User: The target is an anti-sigma factor antagonist from Streptomyces, possibly a single domain of it: MSPMEAVSRTGEARASREDRLLVVNRGGGRPGTVLLTLDGELDHDTVKPLRTALEESTGAARVVVDCSGLRFCDSTGLNVLLRTRLRLLTEGGRMDLAGLRSPVRRIFEITGALNVFRVYDDADAALADTGTGN

The starting nanobody, numbered sequentially, is: QVQLQESGGGLVQAGGSLRLSCVASGRSISNHLTVWFRQAPGKERKFVAAIWGELIDYAESVKGRFTISRDNAKNTVHLQMNSLKPEDTAVYYCHSENYREGEEYWGKGTQVTVSS

Co-folded model of the target and the binder:
């Protein structure tokens, strides 16, 4: 999928069975940036819509995952995020997280996941940081 | 500052084995995400394997043949490569990072050549 095709998916929504996880592509407001919003629980049973949305974002210069509606995340969810971050790294892109809330934030703290993801207070803050990376 | 040094590459026949090492000098990388990537001539760099805490992951093309492991006492991450194929020929790079500490490092790479 080309970068233009990934950006053209703005507005798409993907849901898990029984709507336990909703993933919406909001667009990042500029070419090459994708904003995905998560609402619900991310686990081995609900991960598919997120995995699909992330695969469709291949080629993006930046993917921001807004976790402000995320109420649960297990190791499968962490693994999908990590694999995508590593894939984007090899392509010269990056993935950032935003809006982590308790209790999910505490899981990220305990597991050390905050050592491997850059996390912004919210999606607006992430999008305002236009490329310093610092 | 941390420096990463890869070693263990070389020429091996198809079906053979090699063990790569990534030794970090300076600070400990025990709480880092450490990743092996590889790059064949004229190709893009590709993910091979990653280790972070108890999380281990492999590219589909190497599952069952490669094993990543960590020796924290020696500040070293290894990649055991078994059942090597000519398509595994590449320069293998070690990457280590801890974003909370502002740390990201790349090694210079080690050549692996698998002949038929």

Expert: All structures and outcomes here are computed predictions, not laboratory measurements.

User: In the nanobody's CDR2, Asp57 forms a salt bridge with target Arg83. What does Asp57Asn do?

Expert: It comes out level in the prediction, so the parent stays. The nanobody adopts a different pose, with Asn57 hydrogen bonding to the backbone of target Thr111. That rearrangement makes the value of the salt bridge hard to judge.

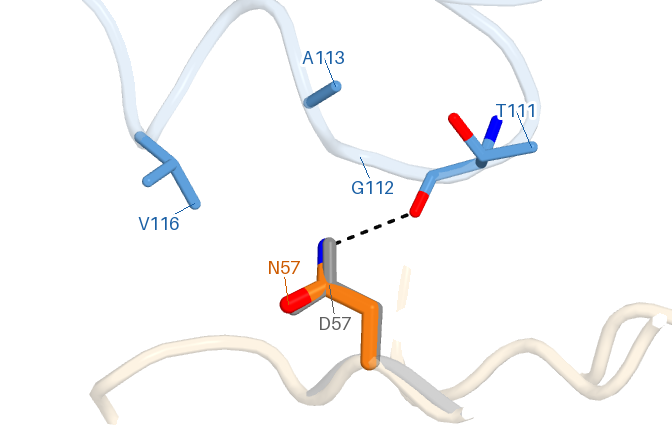
Asp57Asn near target Thr111 and Gly112, with the parent overlaid on the new pose, the old side chain gray, the new one orange and target residues blue. Each close-up shows one of several predicted models, with close polar atoms joined by dashes; the text counts only contacts that most of the models share.

User: Leu33 in CDR1 rests against target Leu82 and Val116. How about Leu33Met?

Expert: The computed effect is neutral, and Leu33 stays. Methionine keeps only the Val116 contact, while binder Trp52 loses target Thr111 and binder Tyr99 loses target Arg85. Another sizable hydrophobic side chain seems tolerable here.

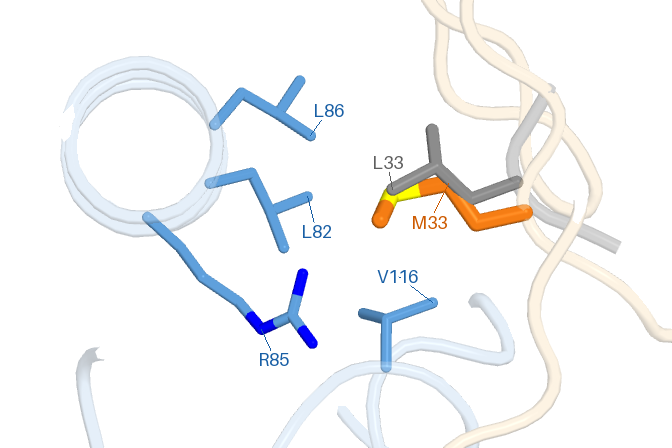
Leu33Met beside target Leu82 and Val116.

User: In CDR3, Glu97 pairs with target Arg85. Tyr99 hydrogen bonds to that arginine, lies against it, Val116 and Phe117, and makes a backbone hydrogen bond with Asn115. What about Glu97Ser with Tyr99Glu?

Expert: The pair is expected to enhance affinity, and this variant becomes the parent. Ser97 hydrogen bonds to Arg85. Glu99 retains the tyrosine's packing and backbone bond, and forms salt bridges with both Arg85 and Arg118 of the target. An acid reaching two arginines plausibly suits this positive patch, though the credit belongs to both mutations together.

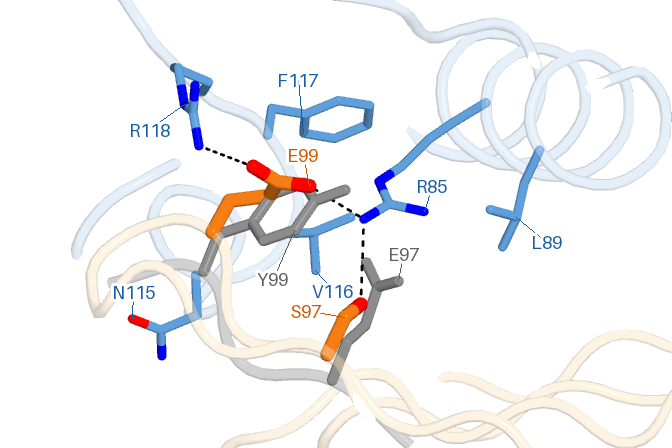
Glu97Ser and Tyr99Glu with target Arg85, Asn115 and Arg118.

User: In CDR2, Trp52 covers target Thr111, Gly112, Ala113 and Val116, hydrogen bonding to the Gly112 backbone. Leu55 grazes target Asn79. What happens with Trp52Phe and Leu55Ile?

Expert: This variant falls far behind in the prediction, with no reliable binding arrangement. Phenylalanine is smaller and lacks tryptophan's hydrogen bond donor, which could matter, but this variant alone cannot separate the mutations.

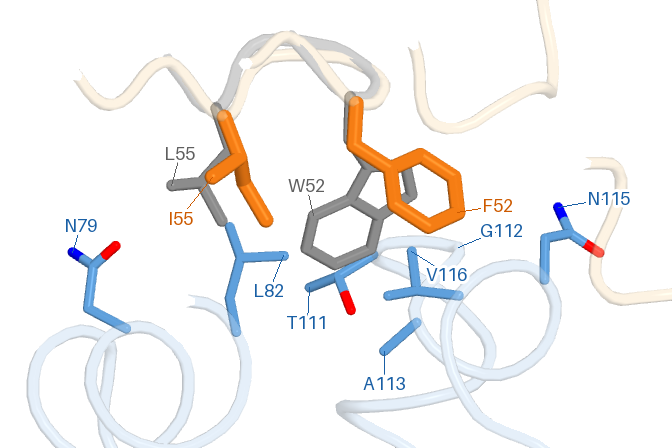
Trp52Phe and Leu55Ile overlaid on the parent's pose, near target Asn79, Thr111 and Gly112.

User: Val35 in CDR1 touches target Leu86, and Glu99 bridges target Arg85 and Arg118. How do Val35Leu and Glu99Gln fare?

Expert: They are computed to be strongly unfavorable, and the nanobody cannot be placed with confidence. Glutamine gives up the charge behind both salt bridges, while leucine may crowd Leu86. Either could be responsible.

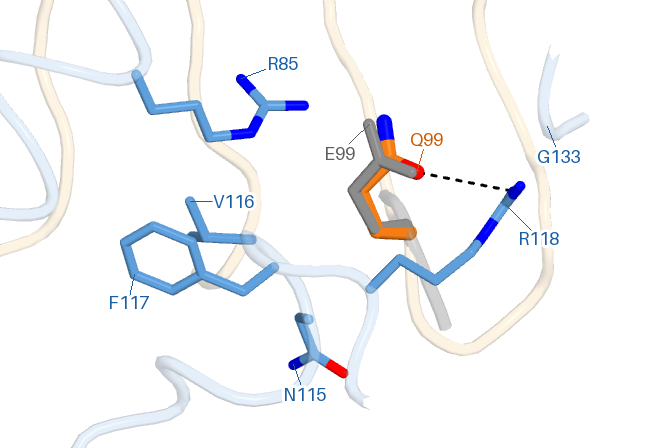
Glu99Gln near target Arg85 and Arg118.

User: Asp57 lies against target Arg83 in their salt bridge, and His95 in CDR3 contacts target Leu89. What about Asp57Glu with His95Asp?

Expert: Together they are expected to hurt badly, leaving no dependable pose. The longer acid may fit Arg83 poorly, or Asp95 may put an unwelcome charge beside hydrophobic Leu89.

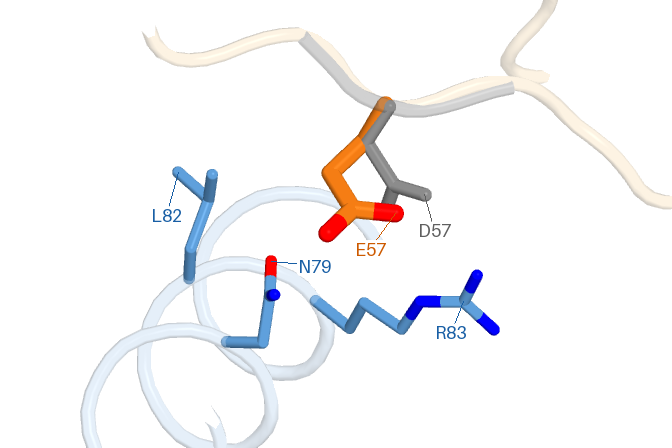
Asp57Glu overlaid on the parent's pose, near target Asn79 and Arg83.

User: Asp57 and Glu99 make salt bridges to target Arg83, Arg85 and Arg118. What if the variant carries Asp57Ile and Glu99Tyr?

Expert: Predicted affinity drops sharply, and no convincing complex emerges. Tyrosine worked at 99 in the starting design, but with Glu97 beside it. Now none of the three positions offers an acid to the arginines, a plausible cause.

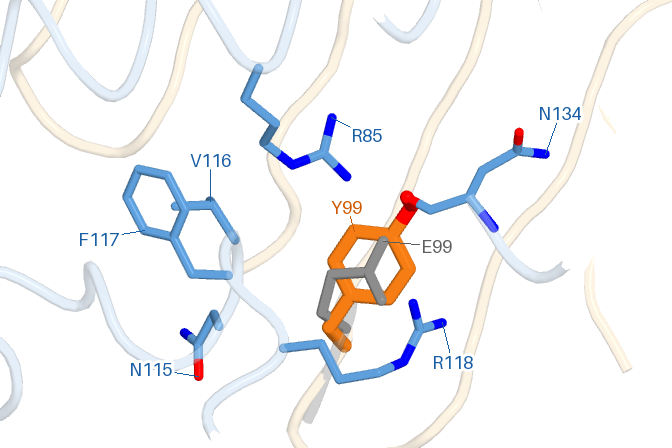
Glu99Tyr beside target Arg85, Phe117 and Arg118.

User: Leu33 now contacts target Leu82, Arg85 and Val116, and Arg100 in CDR3 leans on target Leu114. What do Leu33Gln and Arg100Lys do?

Expert: They come out far behind in the prediction. Gln33 hydrogen bonds to Arg85 and keeps Val116 but loses Leu82, and Lys100 only skims Leu114 and Asn115. Elsewhere, binder Trp52 gains Leu82 but loses its bond to Gly112, and Glu99 gains a salt bridge with target Arg94. The new polar contacts apparently fail to repay the thinner packing at the two mutated sites.

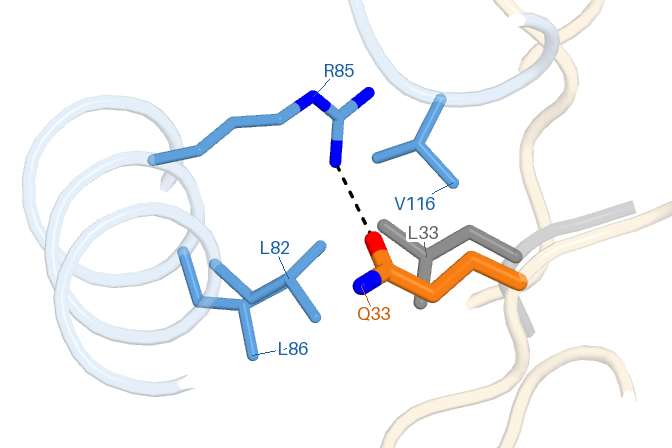
Leu33Gln among target Leu82, Arg85 and Val116.

User: And Leu33Thr alone, replacing the leucine against those same three target residues?

Expert: It is computed to be unfavorable. Threonine hardly reaches Val116 and loses the other two, and binder Trp52 again loses its Gly112 bond. Since methionine was tolerated earlier, this site probably needs a longer hydrophobic side chain.

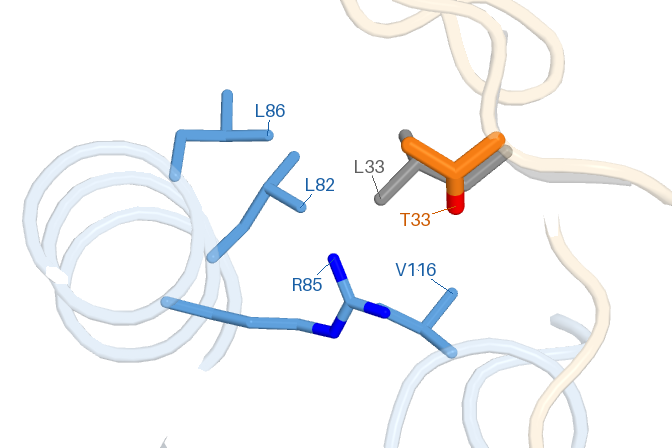
Leu33Thr facing target Leu82, Arg85 and Val116.

User: Ser97 hydrogen bonds to target Arg85, which Leu33 also touches. How does Leu33Gln do alongside Ser97Asp?

Expert: The combination is expected to reduce affinity greatly, and its placement is unresolved. Both variants containing Gln33 fare poorly, consistent with a hydrophobic preference there, but Asp97 may contribute too.

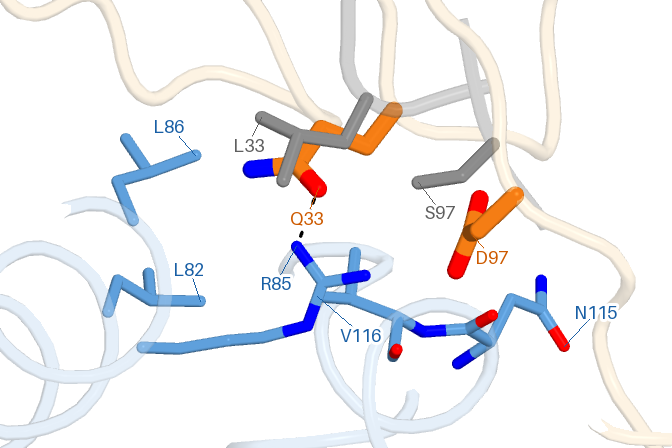
Leu33Gln and Ser97Asp near target Leu82, Arg85 and Val116.

User: Asn98 in CDR3 sits against target Asn115. What does Asn98Lys do?

Expert: It is expected to hurt. Lysine keeps the Asn115 contact, but binder Arg100 moves near the like-charged target Arg105. Binder Trp52 gains Leu82 while losing Thr111 and its Gly112 bond. Extra positive charge may suit this arginine-rich surface poorly, though the contacts do not settle the cause.

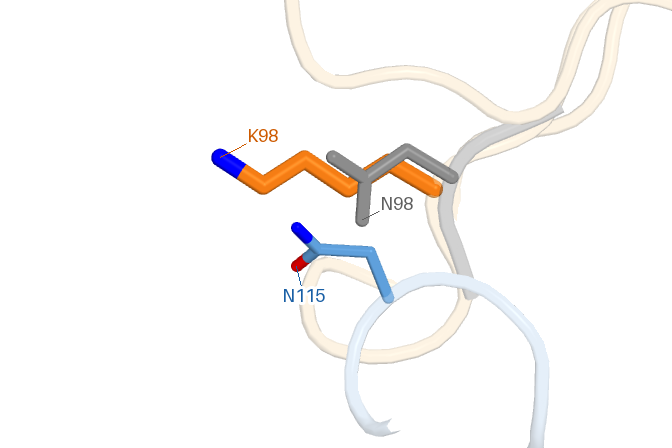
Asn98Lys next to target Asn115.

User: Leu55 only brushes target Asn79. What about Leu55Ile by itself?

Expert: This one comes out ahead in the prediction and becomes the parent, now carrying Ser97, Glu99 and Ile55. The isoleucine just grazes target Thr111, so the benefit is probably indirect, perhaps from its branched shape adjusting CDR2. Binder Asn31 gains a backbone hydrogen bond to target Asn115, and binder Phe47 reaches target Arg83. Trp52 gains Leu82, giving up its packing with Thr111 and Ala113 and its bond to Gly112, so that bond appears dispensable. The result also points to Trp52Phe as the problem in the earlier pair.

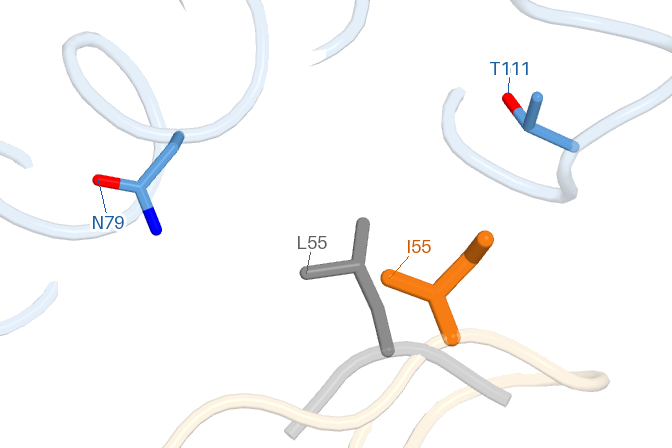
Leu55Ile with target Asn79 and Thr111.

User: In CDR3, Ser97 bonds to target Arg85 and Glu104 lightly touches target Leu89. How do Ser97Phe and Glu104Ile fare?

Expert: They are computed to be highly unfavorable, with no trustworthy pose. Phenylalanine cannot make serine's hydrogen bond and may be too bulky, while Ile104 removes an acid near a positive surface. Their separate effects are unknown.

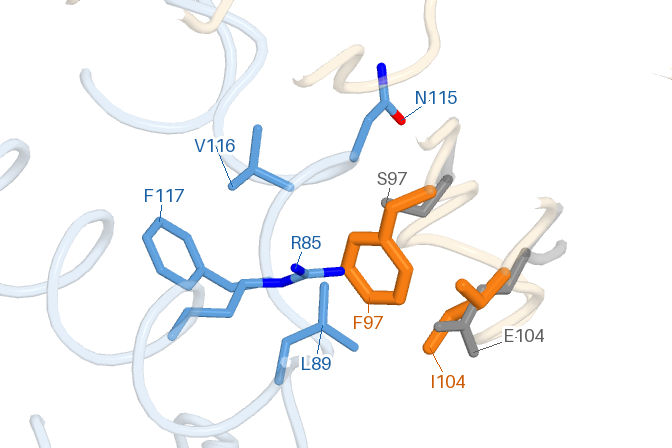
Ser97Phe and Glu104Ile overlaid on the parent's pose, near target Arg85 and Leu89.

User: In this parent, Asp57 hydrogen bonds to target Asn79 as well as pairing with Arg83. What does Asp57Asn do here?

Expert: It is expected to reduce affinity severely, and no pose is well supported. The mutation was neutral in the starting design, but there it came with a different pose. The present arrangement seems to depend on the charge at 57, so a mutation's effect can change with its background.

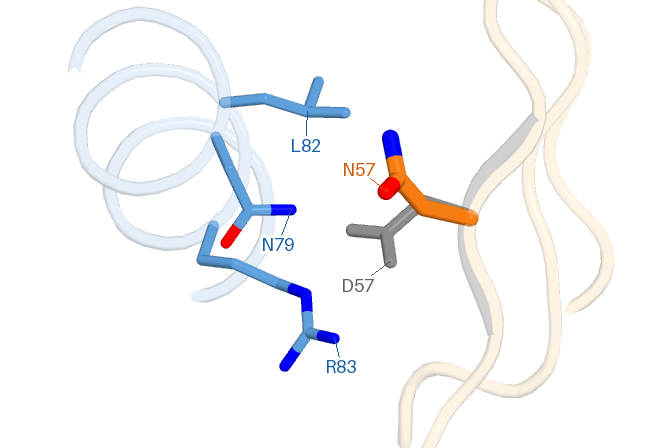
Asp57Asn overlaid on the parent's pose, beside target Asn79 and Arg83.

User: Asn31 in CDR1 uses its backbone to hydrogen bond with target Asn115. What about Asn31Gly?

Expert: The prediction puts it far behind. The backbone bond survives, but binder Val35 loses target Leu86, Phe47 loses Arg83, and Trp52 loses a hydrogen bond to the Thr111 backbone. Glycine's flexibility may loosen CDR1 and disturb how the nanobody sits.

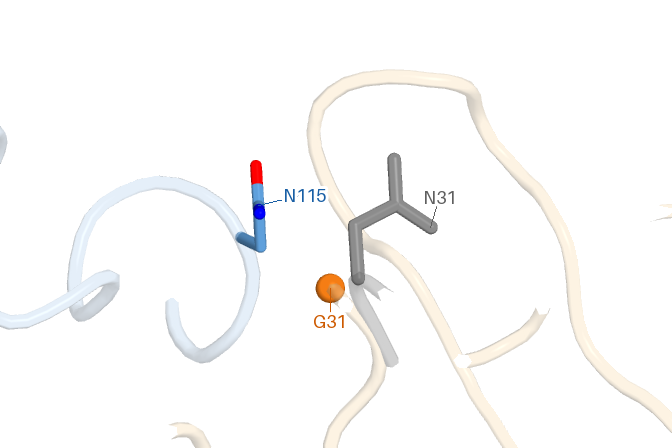
Asn31Gly next to target Asn115.

User: Leu33 contacts target Leu82 and Val116, and Asn98 contacts target Asn115. What happens with Leu33Arg and Asn98His?

Expert: The pair is expected to hurt greatly, and the complex has no clear geometry. Arginine would bring positive charge into a hydrophobic site near target Arg85, a likely problem, although His98 is not tested alone.

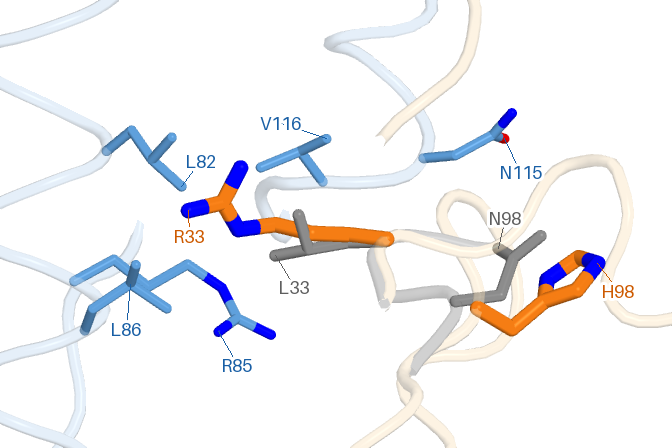
Leu33Arg and Asn98His overlaid on the parent's pose, near target Leu82, Asn115 and Val116.

User: Which design is best overall?

Expert: The one carrying Leu55Ile, Glu97Ser and Tyr99Glu. It comes out far ahead of the start in the prediction, with moderate confidence in its interface. Its sequence is: QVQLQESGGGLVQAGGSLRLSCVASGRSISNHLTVWFRQAPGKERKFVAAIWGEIIDYAESVKGRFTISRDNAKNTVHLQMNSLKPEDTAVYYCHSSNEREGEEYWGKGTQVTVSS

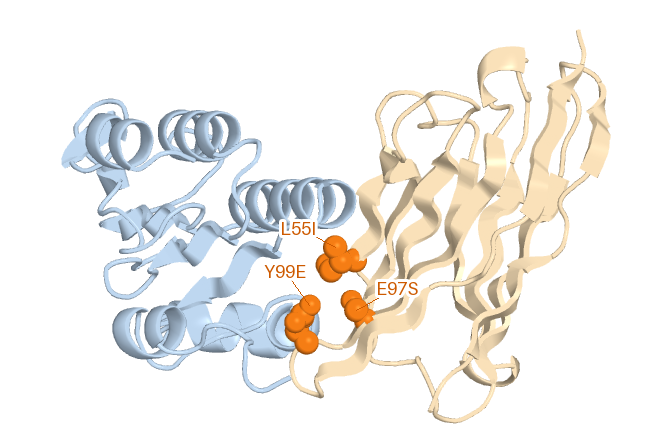
The final complex, with the target pale blue, the nanobody pale orange and side chains that differ from the start as orange spheres.

User: What does this target want from a binder?

Expert: The predictions favor hydrophobic packing flanked by acids that meet the target's arginines. Binder Leu33 and Trp52 cover target Leu82 and Val116, and these positions seem to need a sizable hydrophobic side chain and a large aromatic one, respectively. Binder Val35 and Phe47 meet target Leu86, while Phe37, His95 and Trp106 meet Leu89, though none of these is tested alone.

For the polar contacts, the predictions favor binder Asp57 against target Arg83 and Asn79, and Glu99 between target Arg85 and Arg118, with a small Ser97 bonding to Arg85. They also favor Ile55 in CDR2, and keeping Asn31 and Asn98 beside target Asn115.

They argue against short or polar residues at 33, glycine at 31, lysine at 98 and loss of the charge at 57. On evidence from paired mutations, they also discourage shrinking Trp52 or neutralizing Glu99.